# Fitting a nanobody to a Sphingobium ABM domain protein

The target is an ABM domain-containing protein from Sphingobium, and the sequence shown may be just one domain of it.

Target sequence: MSALSGRRIAGDHFVIYVRFTLNPGMREAYLALVKPVLEGIASDPLCKTTIVHTDDENPDDIVLYEIWEGTRERFMREETVKPYRADYARTLPSLLAKPAEAHWLRPTAEWYSAMLPTDGPA

The binder is a nanobody of 114 residues.

Starting sequence: QVQLVETGGGLVQPGGSLRLSCTASGFTFSYGAMTWYRQAPGKQRELVAVILVVLGLTNYTDSVRGRFTISRDNTKNMVYLQMNSLKPEDTAVYYCNVAGSDSWGQGTQVTVSS

The site spans a helical stretch of the target, from E73 to P93, and neighbouring strands that carry V18, F20 and A102 to W104. The nanobody initially meets it mostly through its CDR2 loop. Numbering runs sequentially along each chain and follows no antibody scheme.

Every structure and every effect on binding described here is a computer prediction, with nothing measured. Each candidate is made from, and compared with, the best design so far, called the parent.

## 1. V50I

Problem: The binder's V50, in CDR2, rests against the target's M76. What does one more carbon do here?

Solution: The candidate ranks better and becomes the parent. I50 keeps the contact with M76, and its longer side chain probably fills the space beside that flexible, nonpolar methionine more snugly.

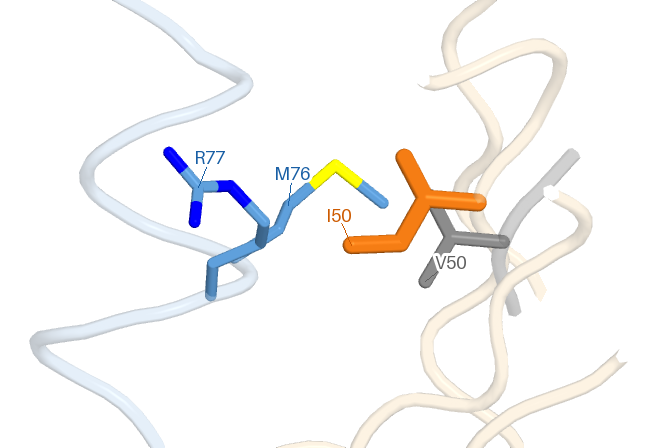
V50I beside the target's M76 and R77, with the old side chain gray, the new one orange and target residues blue. Dashes in these pictures mark polar contacts in a single prediction; the text counts only contacts that most of the models share.

## 2. S30G + L52Y

Problem: The binder's S30, in CDR1, touches the target's P93, while L52, in CDR2, lies against M76 and T80. What follows from removing the first side chain and enlarging the second?

Solution: Predicted binding is far weaker, and the parent stays. No reliable pose emerges. Tyrosine may be too bulky for the leucine's place against the helix, but this pair cannot separate that effect from the glycine's.

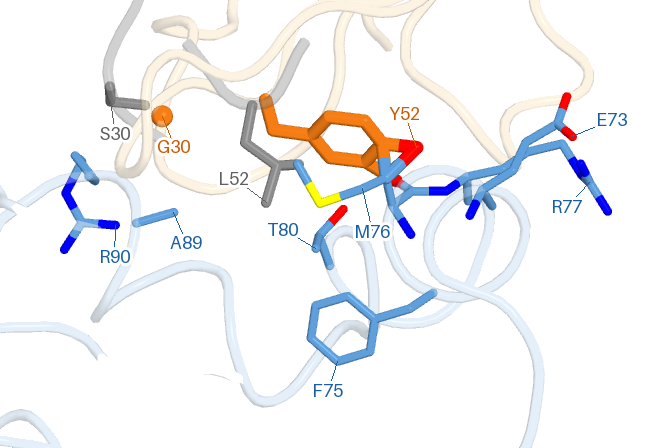
L52Y and S30G, with target residues including M76, T80 and A89.

## 3. F29S + Y31F + I50V

Problem: In the binder's CDR1, F29 has no lasting contact and Y31 leans on the target's A89; I50 meets M76. How does the design fare with a small polar residue at 29, no hydroxyl at 31 and valine back at 50?

Solution: It ranks worse and is set aside. Neither S29 nor F31 holds a contact, while V50 still meets M76 and the binder's N59 now does too. Undoing V50I probably contributes, as may the loss of contact with A89.

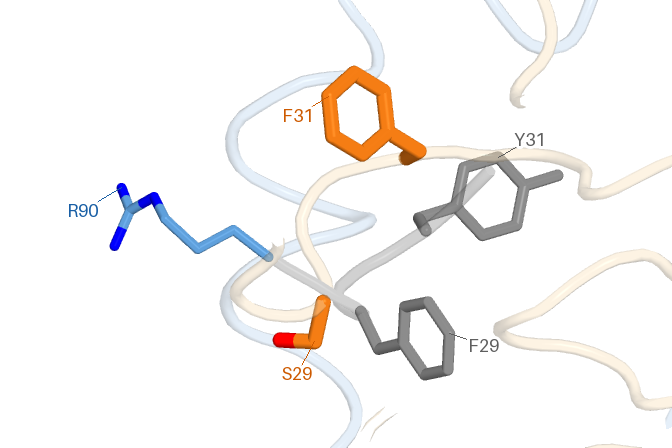
Y31F and F29S near the target's R90, with the old binder laid onto the new pose.

## 4. L57I

Problem: The binder's L57, in CDR2, sits on the target strand formed by A102, H103 and W104. Can its isomer do the same job?

Solution: The mutation is predicted to be severely damaging and is dropped. The binder has no dependable placement. Isoleucine is as large and as hydrophobic as leucine but branches nearer the backbone, so shape appears to matter here.

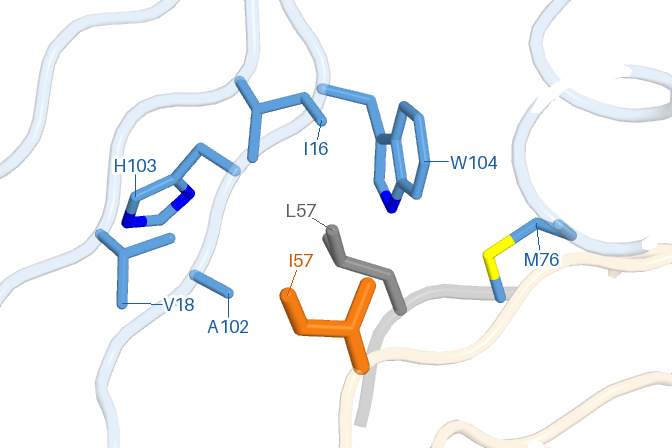
L57I with the target's A102, H103 and W104 and nearby I16, V18 and M76.

## 5. L57F

Problem: What happens if an aromatic ring takes the place of the binder's L57 against the target's A102, H103 and W104?

Solution: The result is a large predicted loss, again with an uncertain pose, and L57 stays. A broad, flat ring probably cannot settle against the strand the way leucine does.

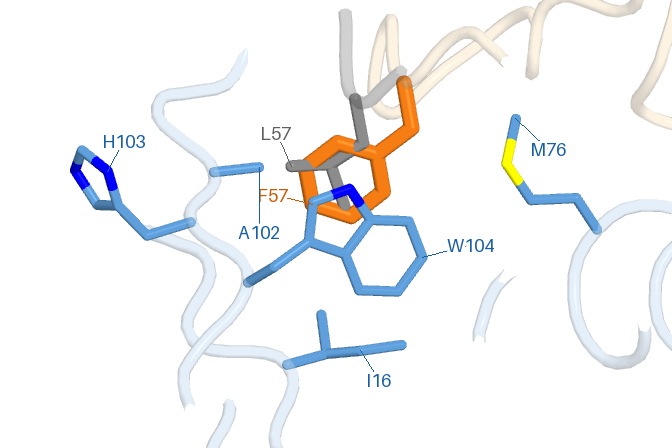
L57F among the target's I16, M76, A102, H103 and W104.

## 6. Y31F + I50V + A99G

Problem: The binder's Y31 contacts the target's A89, I50 contacts M76, and A99, in CDR3, only grazes M76, R77 and V81. What comes of trimming all three?

Solution: This candidate is far inferior by the score, so the parent stands. V50 keeps M76 and the binder's V54 gains contact with L92, but F31 and G99 have no stable partners. Small losses of packing may add up, and glycine may loosen CDR3.

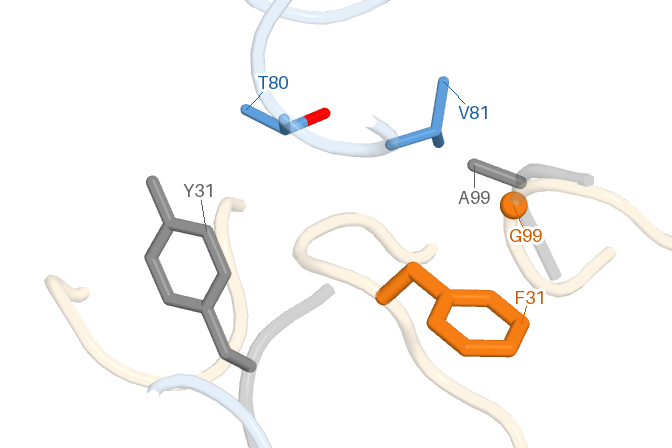
Y31F and A99G with the target's T80 and V81, the old binder laid onto the new pose.

## 7. Y31I + L57I + N59S

Problem: The binder's Y31 meets the target's A89, L57 meets A102 to W104, and N59, in CDR2, lies against R72 in this parent. How do two isoleucines and a serine compare?

Solution: They rank far worse, give no trustworthy pose and are discarded. L57I alone already causes a large predicted loss, so little can be learned about the other two mutations.

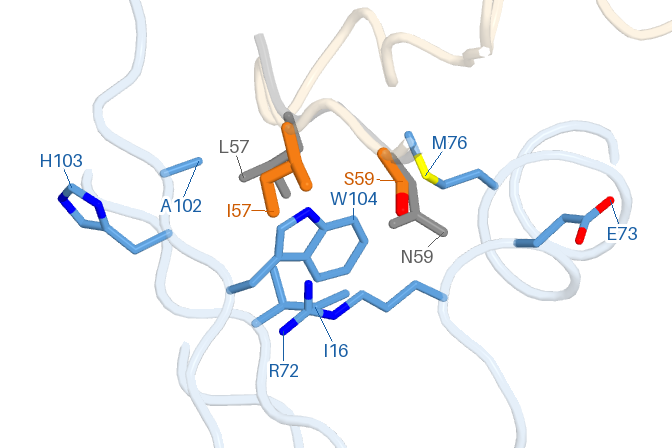
N59S and L57I near the target's R72, E73 and A102 to W104, with the variant laid onto the earlier design's pose.

## 8. L57Q

Problem: Glutamine is similar in size to leucine but ends in a polar amide. How does it serve at binder position 57, facing the target's A102, H103 and W104?

Solution: Predicted binding is much weaker, and the parent is kept. The pose cannot be assigned with confidence. Covering an amide without good hydrogen-bond partners is costly, which suggests that this spot needs nonpolar character as well as the proper shape.

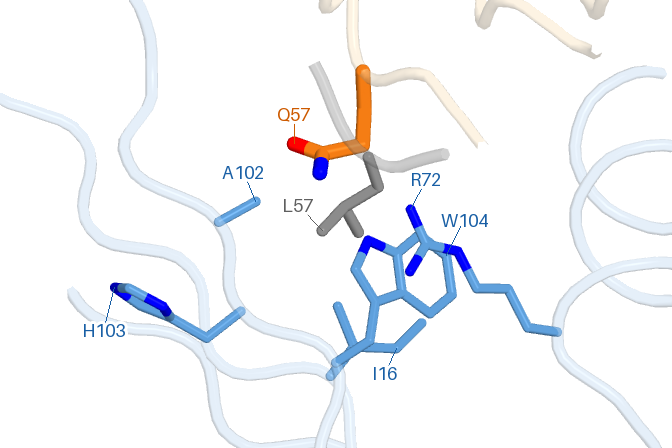
L57Q with the target's I16, R72, A102, H103 and W104.

## 9. Y31N + L57V

Problem: What is the effect of shortening both the binder's Y31, which touches the target's A89, and L57, which covers A102 to W104?

Solution: A large predicted loss rules the pair out, and no convincing pose is found. Valine branches early like isoleucine and has less reach, making L57V a likely cause, although Y31N may contribute.

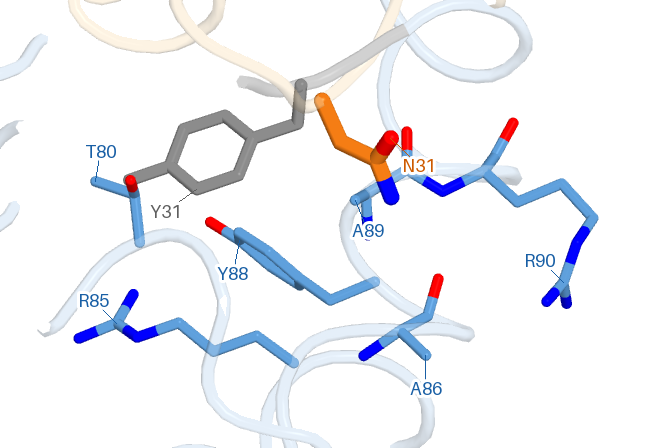
Y31N near the target's R85, Y88, A89 and R90, with the variant laid onto the earlier design's pose.

## 10. L55I + L57V + T58I

Problem: In CDR2, the binder's L55 rests on the target's V18 and F20, L57 rests on A102 to W104, and T58 makes a backbone hydrogen bond to W104. How does this run of branched, nonpolar replacements fare?

Solution: It ranks far worse and goes no further. With the pose unresolved, no individual contact can be assessed. Branching close to the backbone at 55 and 57 may spoil the loop's fit, but no single mutation can be blamed.

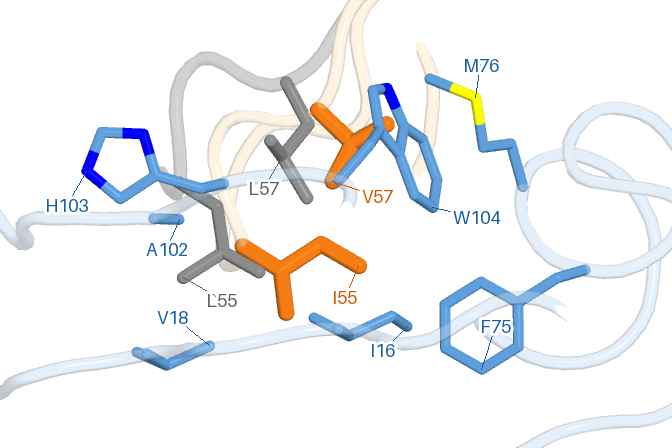
L57V and L55I near the target's V18, M76 and A102 to W104, with the variant laid onto the earlier design's pose.

## 11. T58K

Problem: The binder's T58 hydrogen-bonds through its backbone to the target's W104. What does a long, positively charged side chain change?

Solution: The mutation is predicted to be tolerated, ranking about level with the parent, and is not carried forward. K58 makes the same hydrogen bond. Because that bond uses the main chain, the side chain probably matters little.

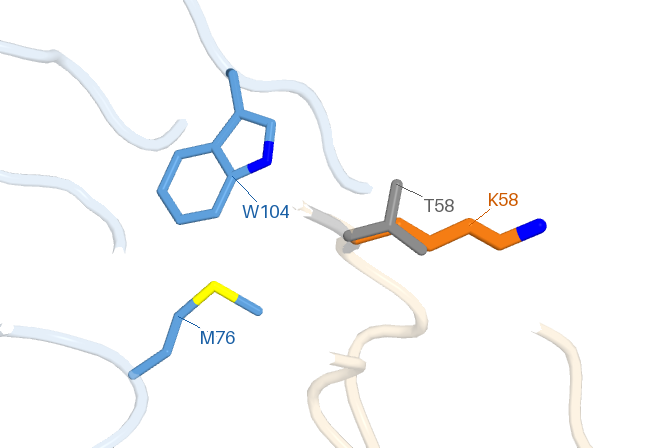
T58K beside the target's M76 and W104.

## 12. F29S + S30G + A99E

Problem: The binder's F29 has no regular partner, S30 touches the target's P93, and A99 brushes M76, R77 and V81. What happens with a slimmer CDR1 and an acid in CDR3?

Solution: Predicted binding is stronger, and this candidate becomes the parent. E99 forms a salt bridge with the target's R77, while S29 skims A89, R90 and P93, and G30 skims A89. The charge pairing is the most plausible reason, though it is not tested alone. S30G is evidently acceptable here, which points toward L52Y as the trouble in candidate 2.

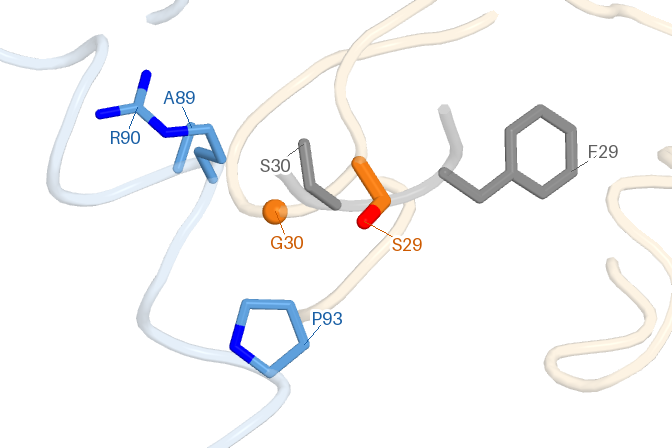
S30G and F29S with the target's A89, R90 and P93.

## 13. Y31V + L57F

Problem: In this parent, the binder's Y31 only brushes the target's A89, and L57 still covers A102 to W104. How do valine and phenylalanine perform in this setting?

Solution: The pair is far inferior by the score and is not kept. V31 still brushes A89, and F57 reaches I16 as well as A102 to W104. The binder's L52 gains F75 and T80, and V54 gains F20.

However, the binder's L55 loses F20, its framework residue L47 loses E73, and the backbone bond from T58 to W104 disappears. The ring probably nudges CDR2 out of position, so new contacts come at the expense of more valuable ones.

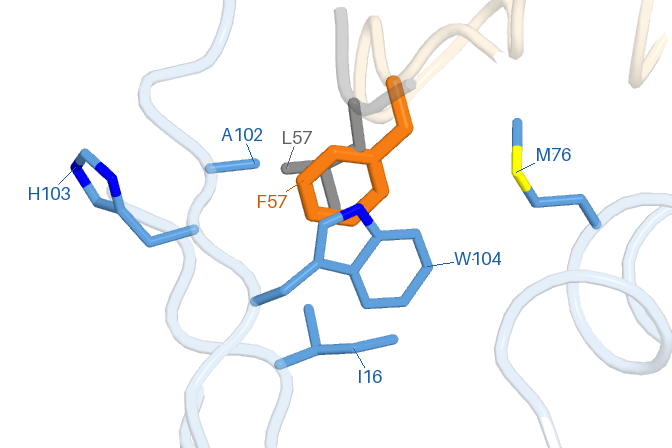
L57F with the target's I16, M76 and A102 to W104.

## 14. L55S

Problem: The binder's L55 lies on the target's V18 and F20. What does a small, polar serine do there?

Solution: It is predicted to be highly damaging, and the parent remains. S55 makes only glancing contact with V18, A100 and A102, the pose shifts, and the binder's L47 leaves E73. Leucine probably acts as a hydrophobic anchor that serine is too short and polar to replace.

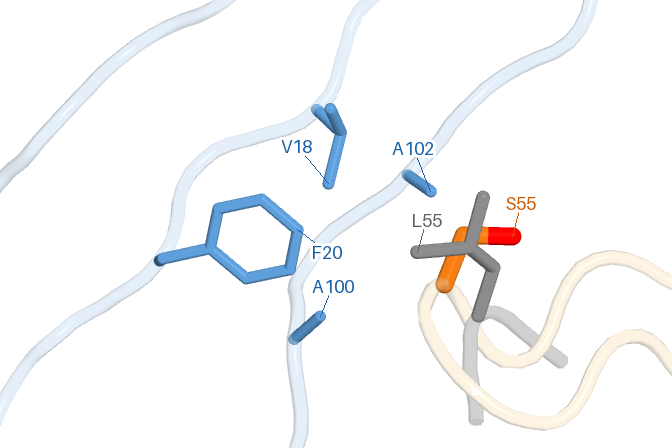
L55S with the target's V18, F20, A100 and A102.

## 15. G32L + N59F

Problem: The binder's G32, in CDR1, makes no consistent contact, and N59 now rests on the target's M76. What comes of placing large nonpolar side chains at both?

Solution: A predicted gain makes this the new parent. L32 settles against the target's T80, R85 and A89, and F59 covers E73 and M76. Both probably bury more surface along the helices, since even arginine and glutamate have carbon stems to pack against. Their separate contributions are unknown.

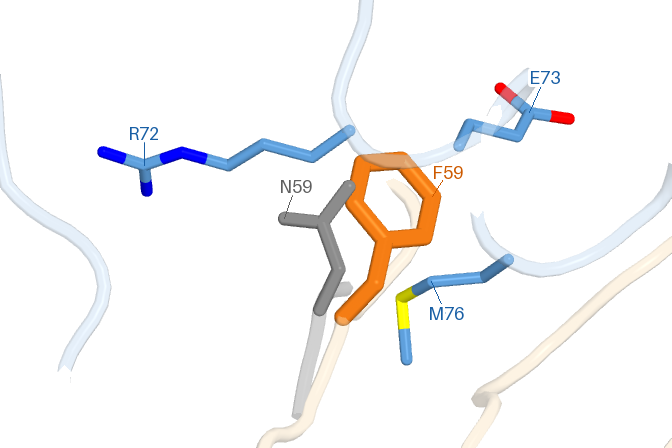
N59F beside the target's R72, E73 and M76.

## 16. V54W

Problem: The binder's V54, in CDR2, touches the target's L92. What does the much larger tryptophan do in its place?

Solution: The ranking is essentially unchanged, and V54 is retained. W54 keeps L92 and also reaches P93. There seems to be room for the ring, but the contacts do not explain why it brings no predicted gain.

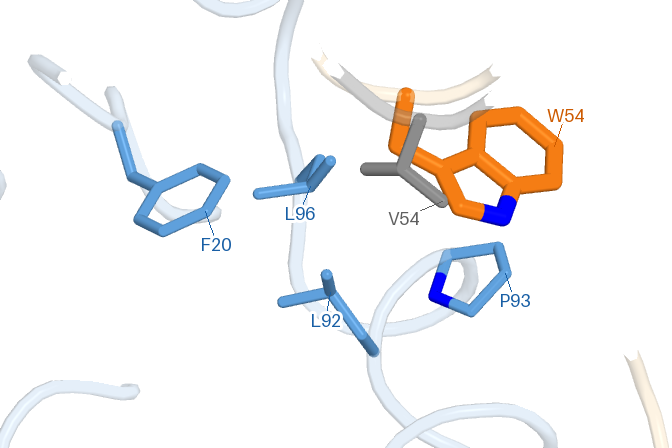
V54W among the target's F20, L92, P93 and L96.

## What the target wants from a binder

The best design is candidate 15, which carries F29S + S30G + G32L + V50I + N59F + A99E. It ranks far better than the start, and its interface is predicted with confidence.

Final sequence: QVQLVETGGGLVQPGGSLRLSCTASGFTSGYLAMTWYRQAPGKQRELVAIILVVLGLTFYTDSVRGRFTISRDNTKNMVYLQMNSLKPEDTAVYYCNVEGSDSWGQGTQVTVSS

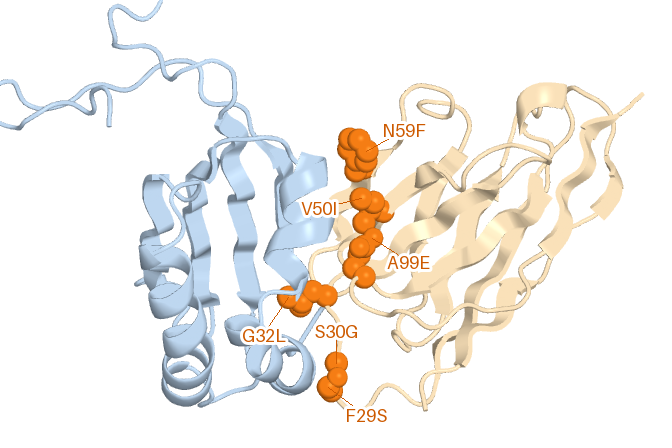
The whole final complex, with the target pale blue, the binder pale orange and side chains that differ from the start as orange spheres.

On the target's strands, the predictions favor leucine at binder position 55, against V18 and F20, and at 57, against A102 to W104. They also favor preserving the backbone hydrogen bond from position 58 to W104, which either threonine or lysine supplies.

On the helices, they favor nonpolar cover around the target's M76, provided by the binder's I50, L52 and F59. The binder's L32 adds packing on T80, R85 and A89, L47 meets E73, and E99 offers a negative charge to R77. Position 54, beside L92, accepts valine or tryptophan. Among the retained mutations, only V50I is shown to improve the ranking on its own.

The predictions argue against replacing L57, even with its isomer, against a small polar residue at 55, and probably against tyrosine at 52. They favor keeping the close fit of CDR2 intact and adding packing and a matched charge around it.